A binder facing a surface of strands and loops, where hydrophobic side chains lie among lysines and arginines, has a problem of mixed chemistry. It must cover the nonpolar patches while leaving charged groups either paired or in water. Here that surface belonged to the bacterial UPF0235 protein XD97_0140, and the binder was a 90-residue minibinder. Every structure and outcome described below, including anything said about binding, was predicted by computer rather than measured.

Target sequence: MLYIKEEKDEVFFKVRVQPRASKNQLAGLYGDAVKLRLTAPPVDGKANEACRDYLARLLRVPRAQVEVVSGLTGRNKLIKVTGLGIEAVLKALEFKKIKV

Starting binder: QPPIDNLNFSISQYIMVMRFQEALEKLVEAGKVKEAKAYVKEAIKAMSAEEKKVLKKYLKSFLEQNKGKKPEDEEERELKKLYKEALKLL

Predicted starting complex, target first:
């Protein structure tokens, strides 16, 4: 199940980055993270910026509203998004409402 | 039954878990399995009781979600073993 949490109008979720991919794309779940394939090399600054750029475009928000708040040097990254609620983020990540 | 967020961690608790995972993944990717095992022991020894409870809950959930799934590569296989060892200490 994806880790996703809203606090004070900010939405946090986990991404697992797979660098040096052939194209940028979402690739389903890896544990509690959404897997994100990126063409960027695994150099810390480039992967973080590519992740922010891709997610901002996917979420249709300014890049400044997407931050990598943890995992700056690792493949697991905690993302903070402002300006969207959980349902909008889940829809953009191609997840449906969890059936009960 | 409604869905239950069995983790329900604060952001700071989740970041602590992610730091533990990141340190292990870096050591395993470098082929430093002995150092990874030592890190597990030393990291857990340094954790508060609350941090141990959070990590225990996370690792149990992670292993349950991946129960019966074959690891995609040697890194995943080794990490799974390390998580099981960590649970023995928690």
């Amino acid at each position: 199940m994806l880790y996703i949490k809203e606090e004070k109008d900010e939405v946090f979720f986990k991404v697992r980055v797979q660098p040096r991919a052939s194209k940028n794309q979402l690739a389903g779940l890896y544990g509690d993270a959404v897997k994100l394939r990126l063409t960027a090399p695994p150099v810390d600054g480039k992967a973080n910026e590519a992740c922010r750029d891709y997610l901002a475009r996917l979420l249709r928000v300014p890049r400044a509203q997407v931050e990598v708040v943890s995992g700056l040097t690792g493949r697991n990254k905690l993302i903070k998004v402002t300006g969207l609620g959980i349902e909008a983020v889940l829809k953009a990540l191609e997840f449906k409402k969890i059936k009960v | 039954q409604p869905p239950i967020d069995n983790l329900n961690f604060s952001i700071s608790q989740y970041i602590m878990v992610m730091r533990f995972q990141e340190a292990l993944e870096k050591l395993v990717e470098a082929g430093k399995v002995k150092e990874a095992k030592a890190y597990v022991k030393e990291a857990i020894k340094a954790m508060s009781a609350e941090e141990k409870k959070v990590l225990k809950k996370y690792l149990k959930s992670f292993l349950e979600q991946n129960k019966g799934k074959k690891p995609e590569d040697e890194e995943e296989r080794e990490l799974k073993k390390l998580y099981k060892e960590a649970l023995k200490l928690l």

Initially, the binder's helix 1 laid I11, Y14, I15 and M18 against the target, with polar contacts further along the helix. Helix 3, helix 4 and the loops added others. In each round a script made one mutation in the incumbent, the best design so far. Mutations always refer to binder residues.

In round 1, L7Q scored level with the incumbent. This loop leucine had no consistent partner, whereas glutamine hydrogen-bonded to the backbone of target I4 and, through its own backbone, to target K5. Such bonds may gain little when they merely replace bonds to water. L7 stayed.

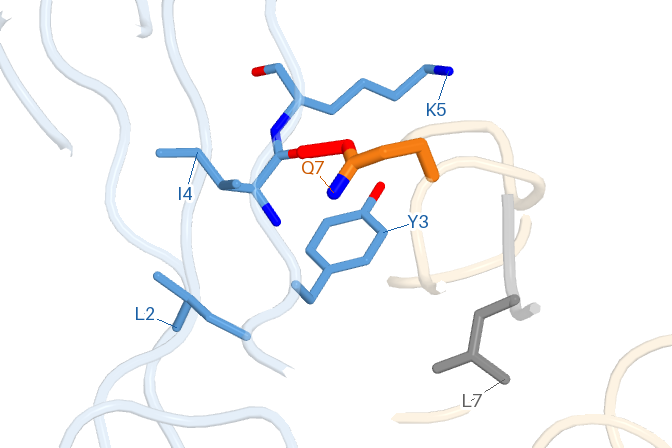
L7Q near target L2, Y3, I4 and K5, with the old binder laid onto the new pose, the old side chain gray, the new one orange and target residues blue. Here and below, any dashes link polar atoms that lie close in one sampled model; the text follows the consensus of the predictions, so the two can differ.

Round 2 tried E29S, which scored about the same as the incumbent. Shortening this helix 1 side chain removed its salt bridge with target R75, while new packing appeared elsewhere against target L2, Y3 and G71. The bridge was apparently dispensable or compensated for, and the mutation was not kept.

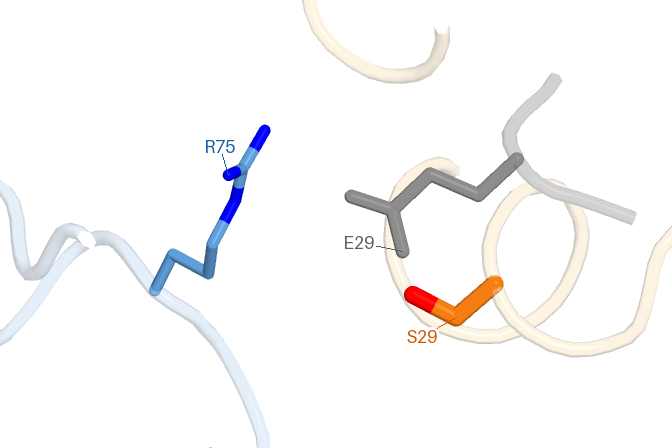
E29S beside target R75.

E76Y, in round 3, scored neither above nor below the incumbent. The helix 4 glutamate had packed against target Y30 and hydrogen-bonded to it. Two tyrosines can stack, but the new ring only grazed Y30, and the glutamate was retained.

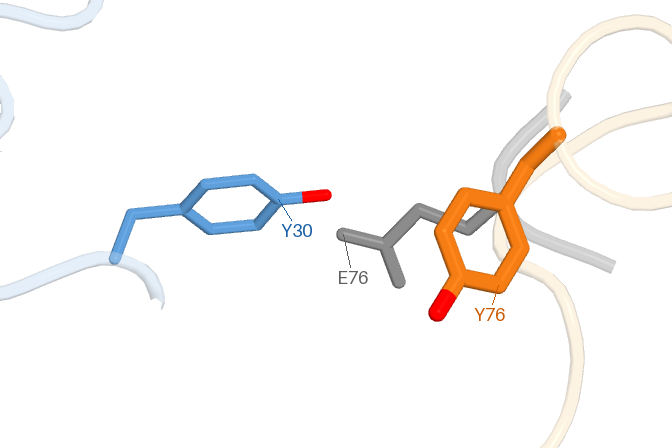
E76Y and target Y30.

Round 4 brought E76W and another tie. Tryptophan likewise traded the glutamate's hydrogen bond and packing for a glancing contact with target Y30. Its larger ring found no evident use, so the incumbent stood.

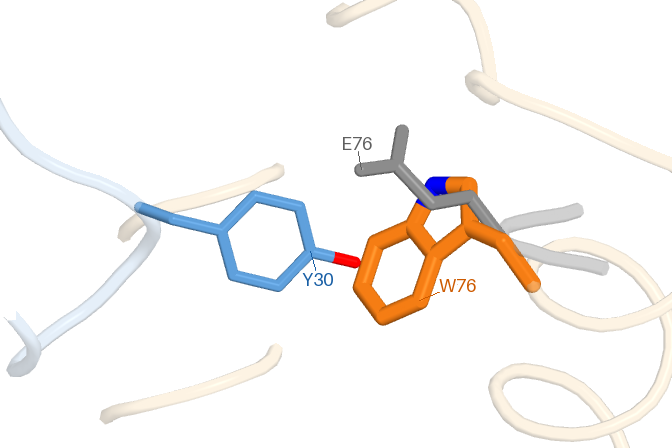
Target Y30 alongside the E76W mutation.

With M18Y in round 5, the design scored far below the incumbent. Methionine, on helix 1, had nestled against target S70, N76, K77 and L78. The tyrosine variant could not be placed on the target with confidence, so its contacts could not be interpreted. A flexible, unbranched chain plausibly fitted where a rigid ring could not, and M18 remained.

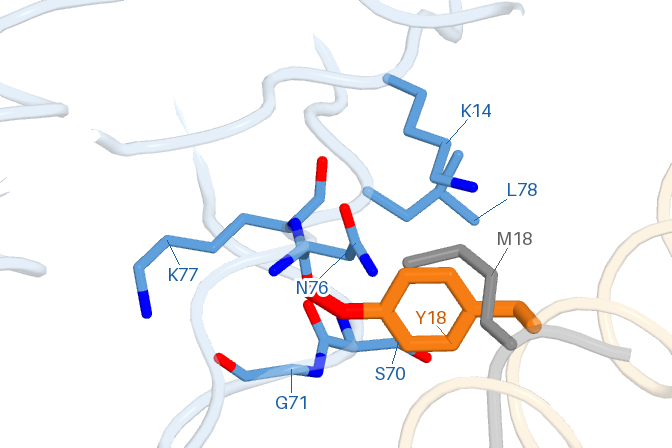
M18Y among target K14, S70, G71, N76, K77 and L78.

Round 6 tested I11A, which scored below the incumbent and was discarded. Isoleucine, also on helix 1, had covered target Y3, K5, E7 and F12. Alanine packed only against F12 and made a backbone hydrogen bond to E7. New contacts near the binder's N-terminus came with it, but probably could not make up for the lost nonpolar bulk.

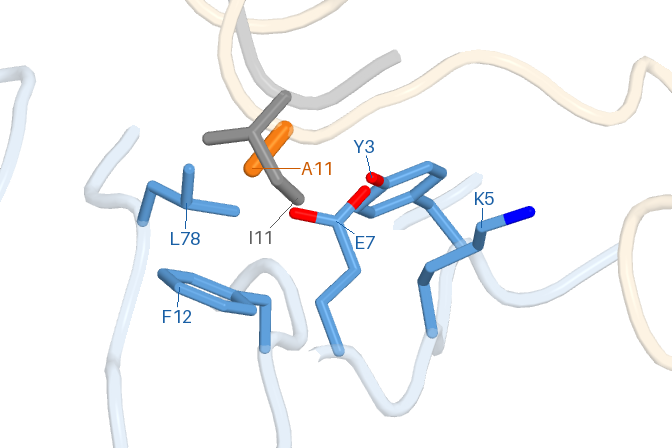
I11A with target Y3, K5, E7, F12 and L78.

In round 7, E76S scored on a par with the incumbent. Serine preserved the hydrogen bond to target Y30 without the packing. Elsewhere, the binder's N-terminal loop gained contacts and binder E25 lost its bond to target N76. The glutamate stayed, although small and large replacements had now both been tolerated.

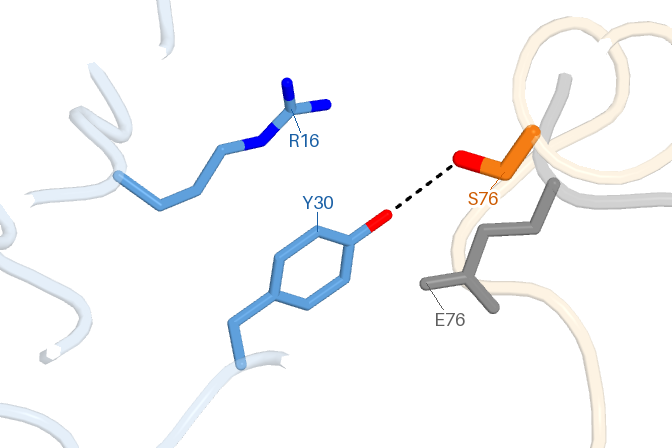
E76S near target R16 and Y30.

Y14F followed in round 8 and matched the incumbent. Phenylalanine kept the tyrosine's packing against target Y3, K14 and L78 but, lacking a hydroxyl, lost the hydrogen bonds to target K14 and D32. This suggested that the hydroxyl added little at this helix 1 position. The tie left tyrosine in place.

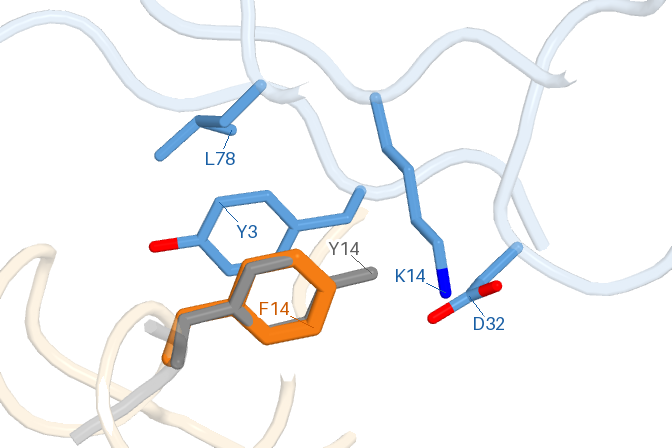
Y14F amid target Y3, K14, D32 and L78.

Round 9 introduced I11P, and the design scored below the incumbent. Proline still touched target K5, E7 and F12 but no longer reached Y3, and the binder's N-terminal loop gained the same contacts as with alanine. Proline offers less reach than isoleucine and constrains the backbone, either of which might have mattered. It was rejected.

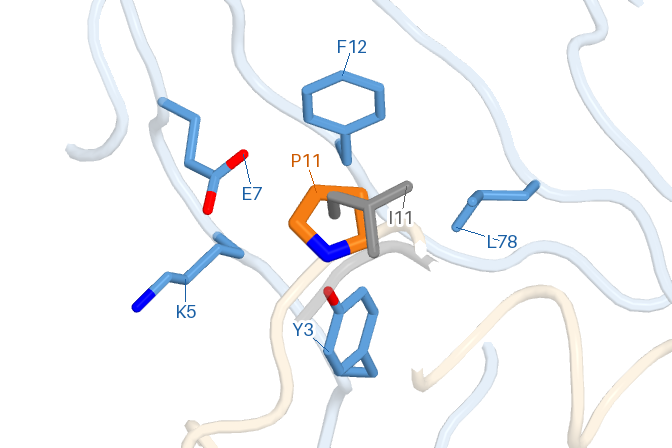
I11P facing target Y3, K5, E7, F12 and L78.

For I11L, in round 10, the result was level with the incumbent. Leucine packed against target E7 and F12 only, so losing Y3 could not by itself explain the alanine and proline results. Other contacts shifted too, including a new salt bridge from binder E72 to target R37. The series suggested a need for a sizeable aliphatic side chain, with some freedom of shape. I11 was retained.

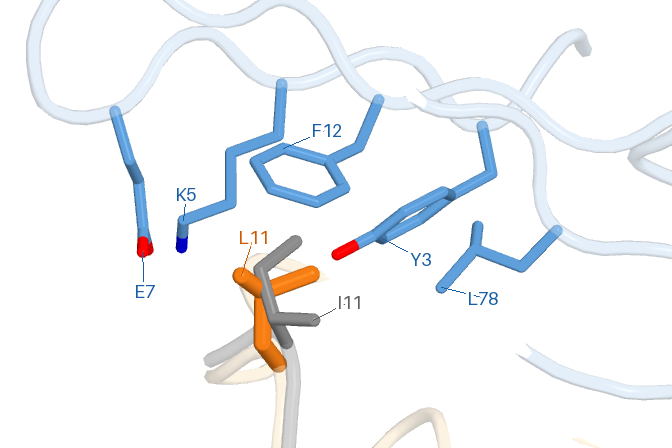
I11L shown with target Y3, K5, E7, F12 and L78.

Round 11 made N66I, which scored above the incumbent. The helix 3 asparagine had made no lasting contact, while isoleucine packed against target Y30. Covering an aromatic ring with hydrocarbon shields both from water, a likely source of the gain. The binder's N-terminal loop also picked up contacts with target L2, I4 and L90. This design became the incumbent.

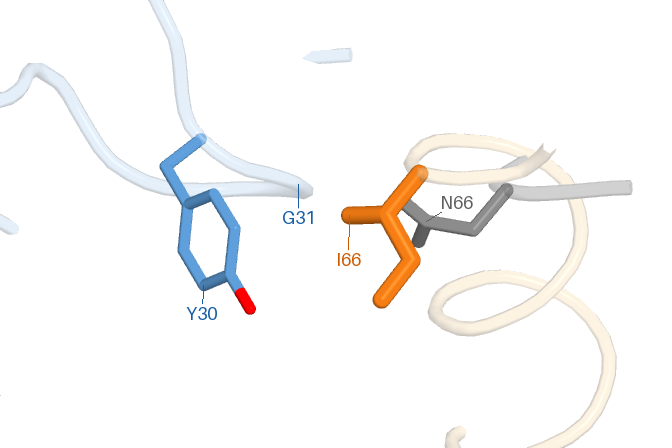
N66I next to target Y30 and G31.

Y58R, added to that design in round 12, scored far below it. The helix 3 tyrosine had hydrogen-bonded to target K14 and D32 and packed against D32. Arginine replaced all this with a salt bridge to D32, and contacts shifted at binder F9 and E22. Losing the ring and bringing positive charge near the target's lysine probably outweighed the ion pair. Y58 stayed.

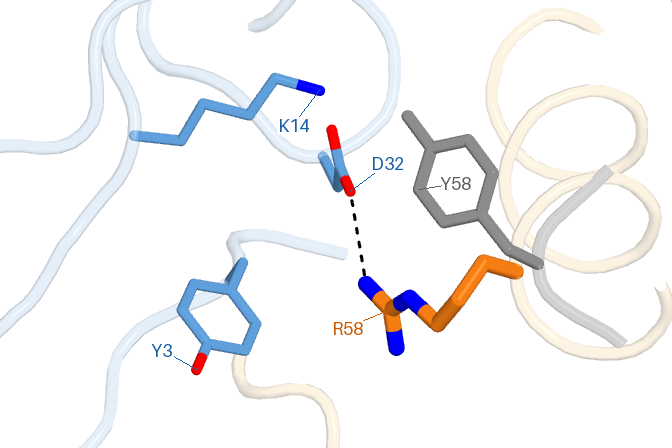
Y58R with target Y3, K14 and D32.

In round 13, Y14R scored far below the incumbent. Arginine formed a salt bridge with target D32 and still touched target Y3, but gave up the packing on target K14 and L78 along with the bond to K14. Binder F9 and I11 also lost contact with Y3. Since phenylalanine had been tolerated, the likely causes were the missing ring and the added charge. The mutation was dropped.

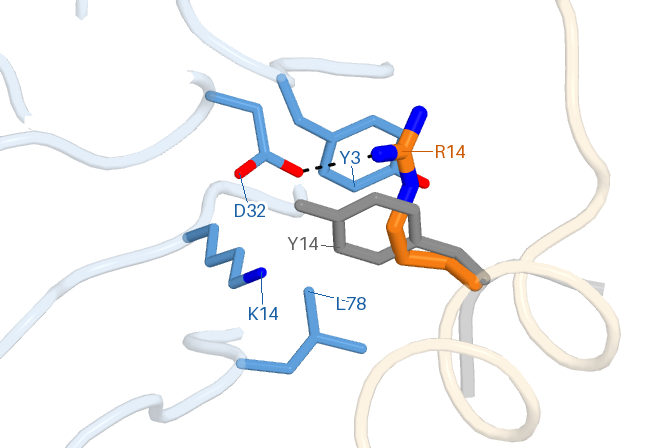
Y14R among target Y3, K14, D32 and L78.

Round 14 tried L79E, and it scored above the incumbent. The helix 4 leucine had no regular partner on the target, but glutamate formed a salt bridge with target R16. An acid suited this basic region, which plausibly explained the gain. Other contacts moved as well: binder E72 now packed against target Q18, for example, while binder I4 lost its packing. The new incumbent carried N66I/L79E.

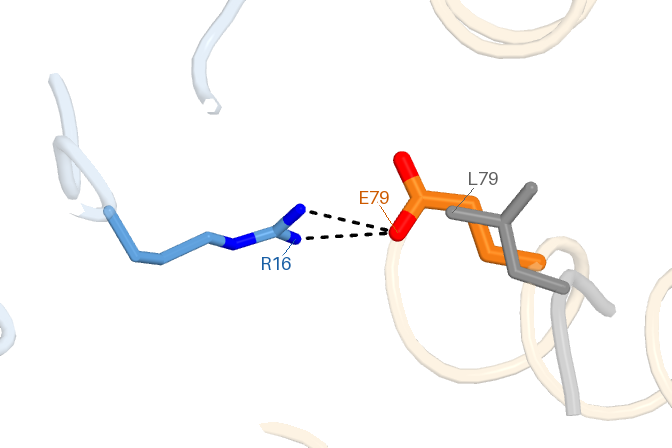
L79E beside target R16.

K80R, in round 15, scored about even with the incumbent. Arginine reached from helix 4 to hydrogen-bond with target Y30, where lysine had made no stable contact. Among other shifts, binder E29 lost its salt bridge with target R75 and binder P3 its packing on target L90. Gains and losses may have cancelled, and lysine was kept.

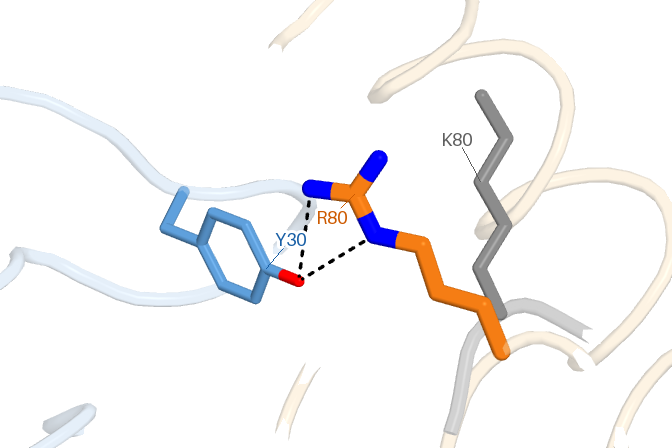
K80R and target Y30.

Round 16 tested D5E, which also scored level with the incumbent. The loop aspartate had packed against target Y3 and shared a backbone hydrogen bond with target L2. Glutamate held neither contact, and binder P3 again left target L90. These N-terminal contacts seemed to count for little, and the incumbent was unchanged.

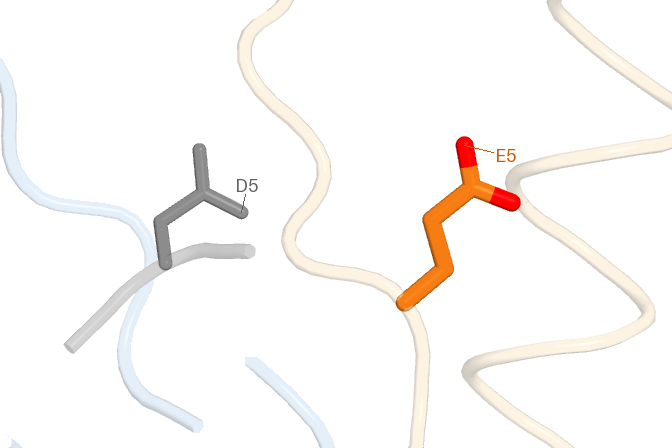
D5E, with the old binder laid onto the new pose and no target residue close enough to be drawn.

The best design overall was therefore N66I/L79E, which scored far above the start and had a confidently predicted interface.

Final binder: QPPIDNLNFSISQYIMVMRFQEALEKLVEAGKVKEAKAYVKEAIKAMSAEEKKVLKKYLKSFLEQIKGKKPEDEEEREEKKLYKEALKLL

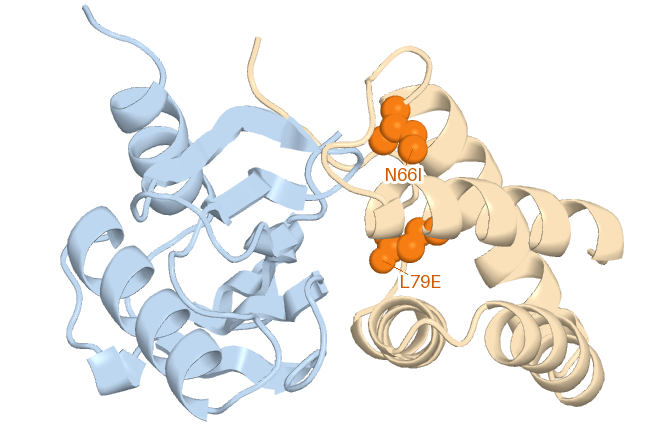
The whole final complex, with the target pale blue, the binder pale orange and the side chains that differ from the start as orange spheres.

For this target, the predictions favored a largely nonpolar core on binder helix 1. It comprised isoleucine or leucine at position 11 against target F12, an aromatic ring at 14 against target Y3, K14 and L78, and methionine at 18 against target S70 and N76 through L78. On helix 3 they favored tyrosine at 58, bonded to target K14 and D32, and a hydrophobic side chain at 66 covering target Y30. On helix 4 they favored an acid at 79 paired with target R16. In the final model it joined binder E72, D73, E75 and E76, which between them formed salt bridges with target R16, K35, R37 and R75.

Binder positions 5, 7, 29, 76 and 80 tolerated the changes tried, although 76 was varied only before it acquired its salt bridges. The predictions argued against alanine or proline at 11, tyrosine at 18, and arginine at 14 or 58, even with target D32 available as a partner. They favored keeping the existing core and giving unengaged positions side chains that complemented the neighboring target surface.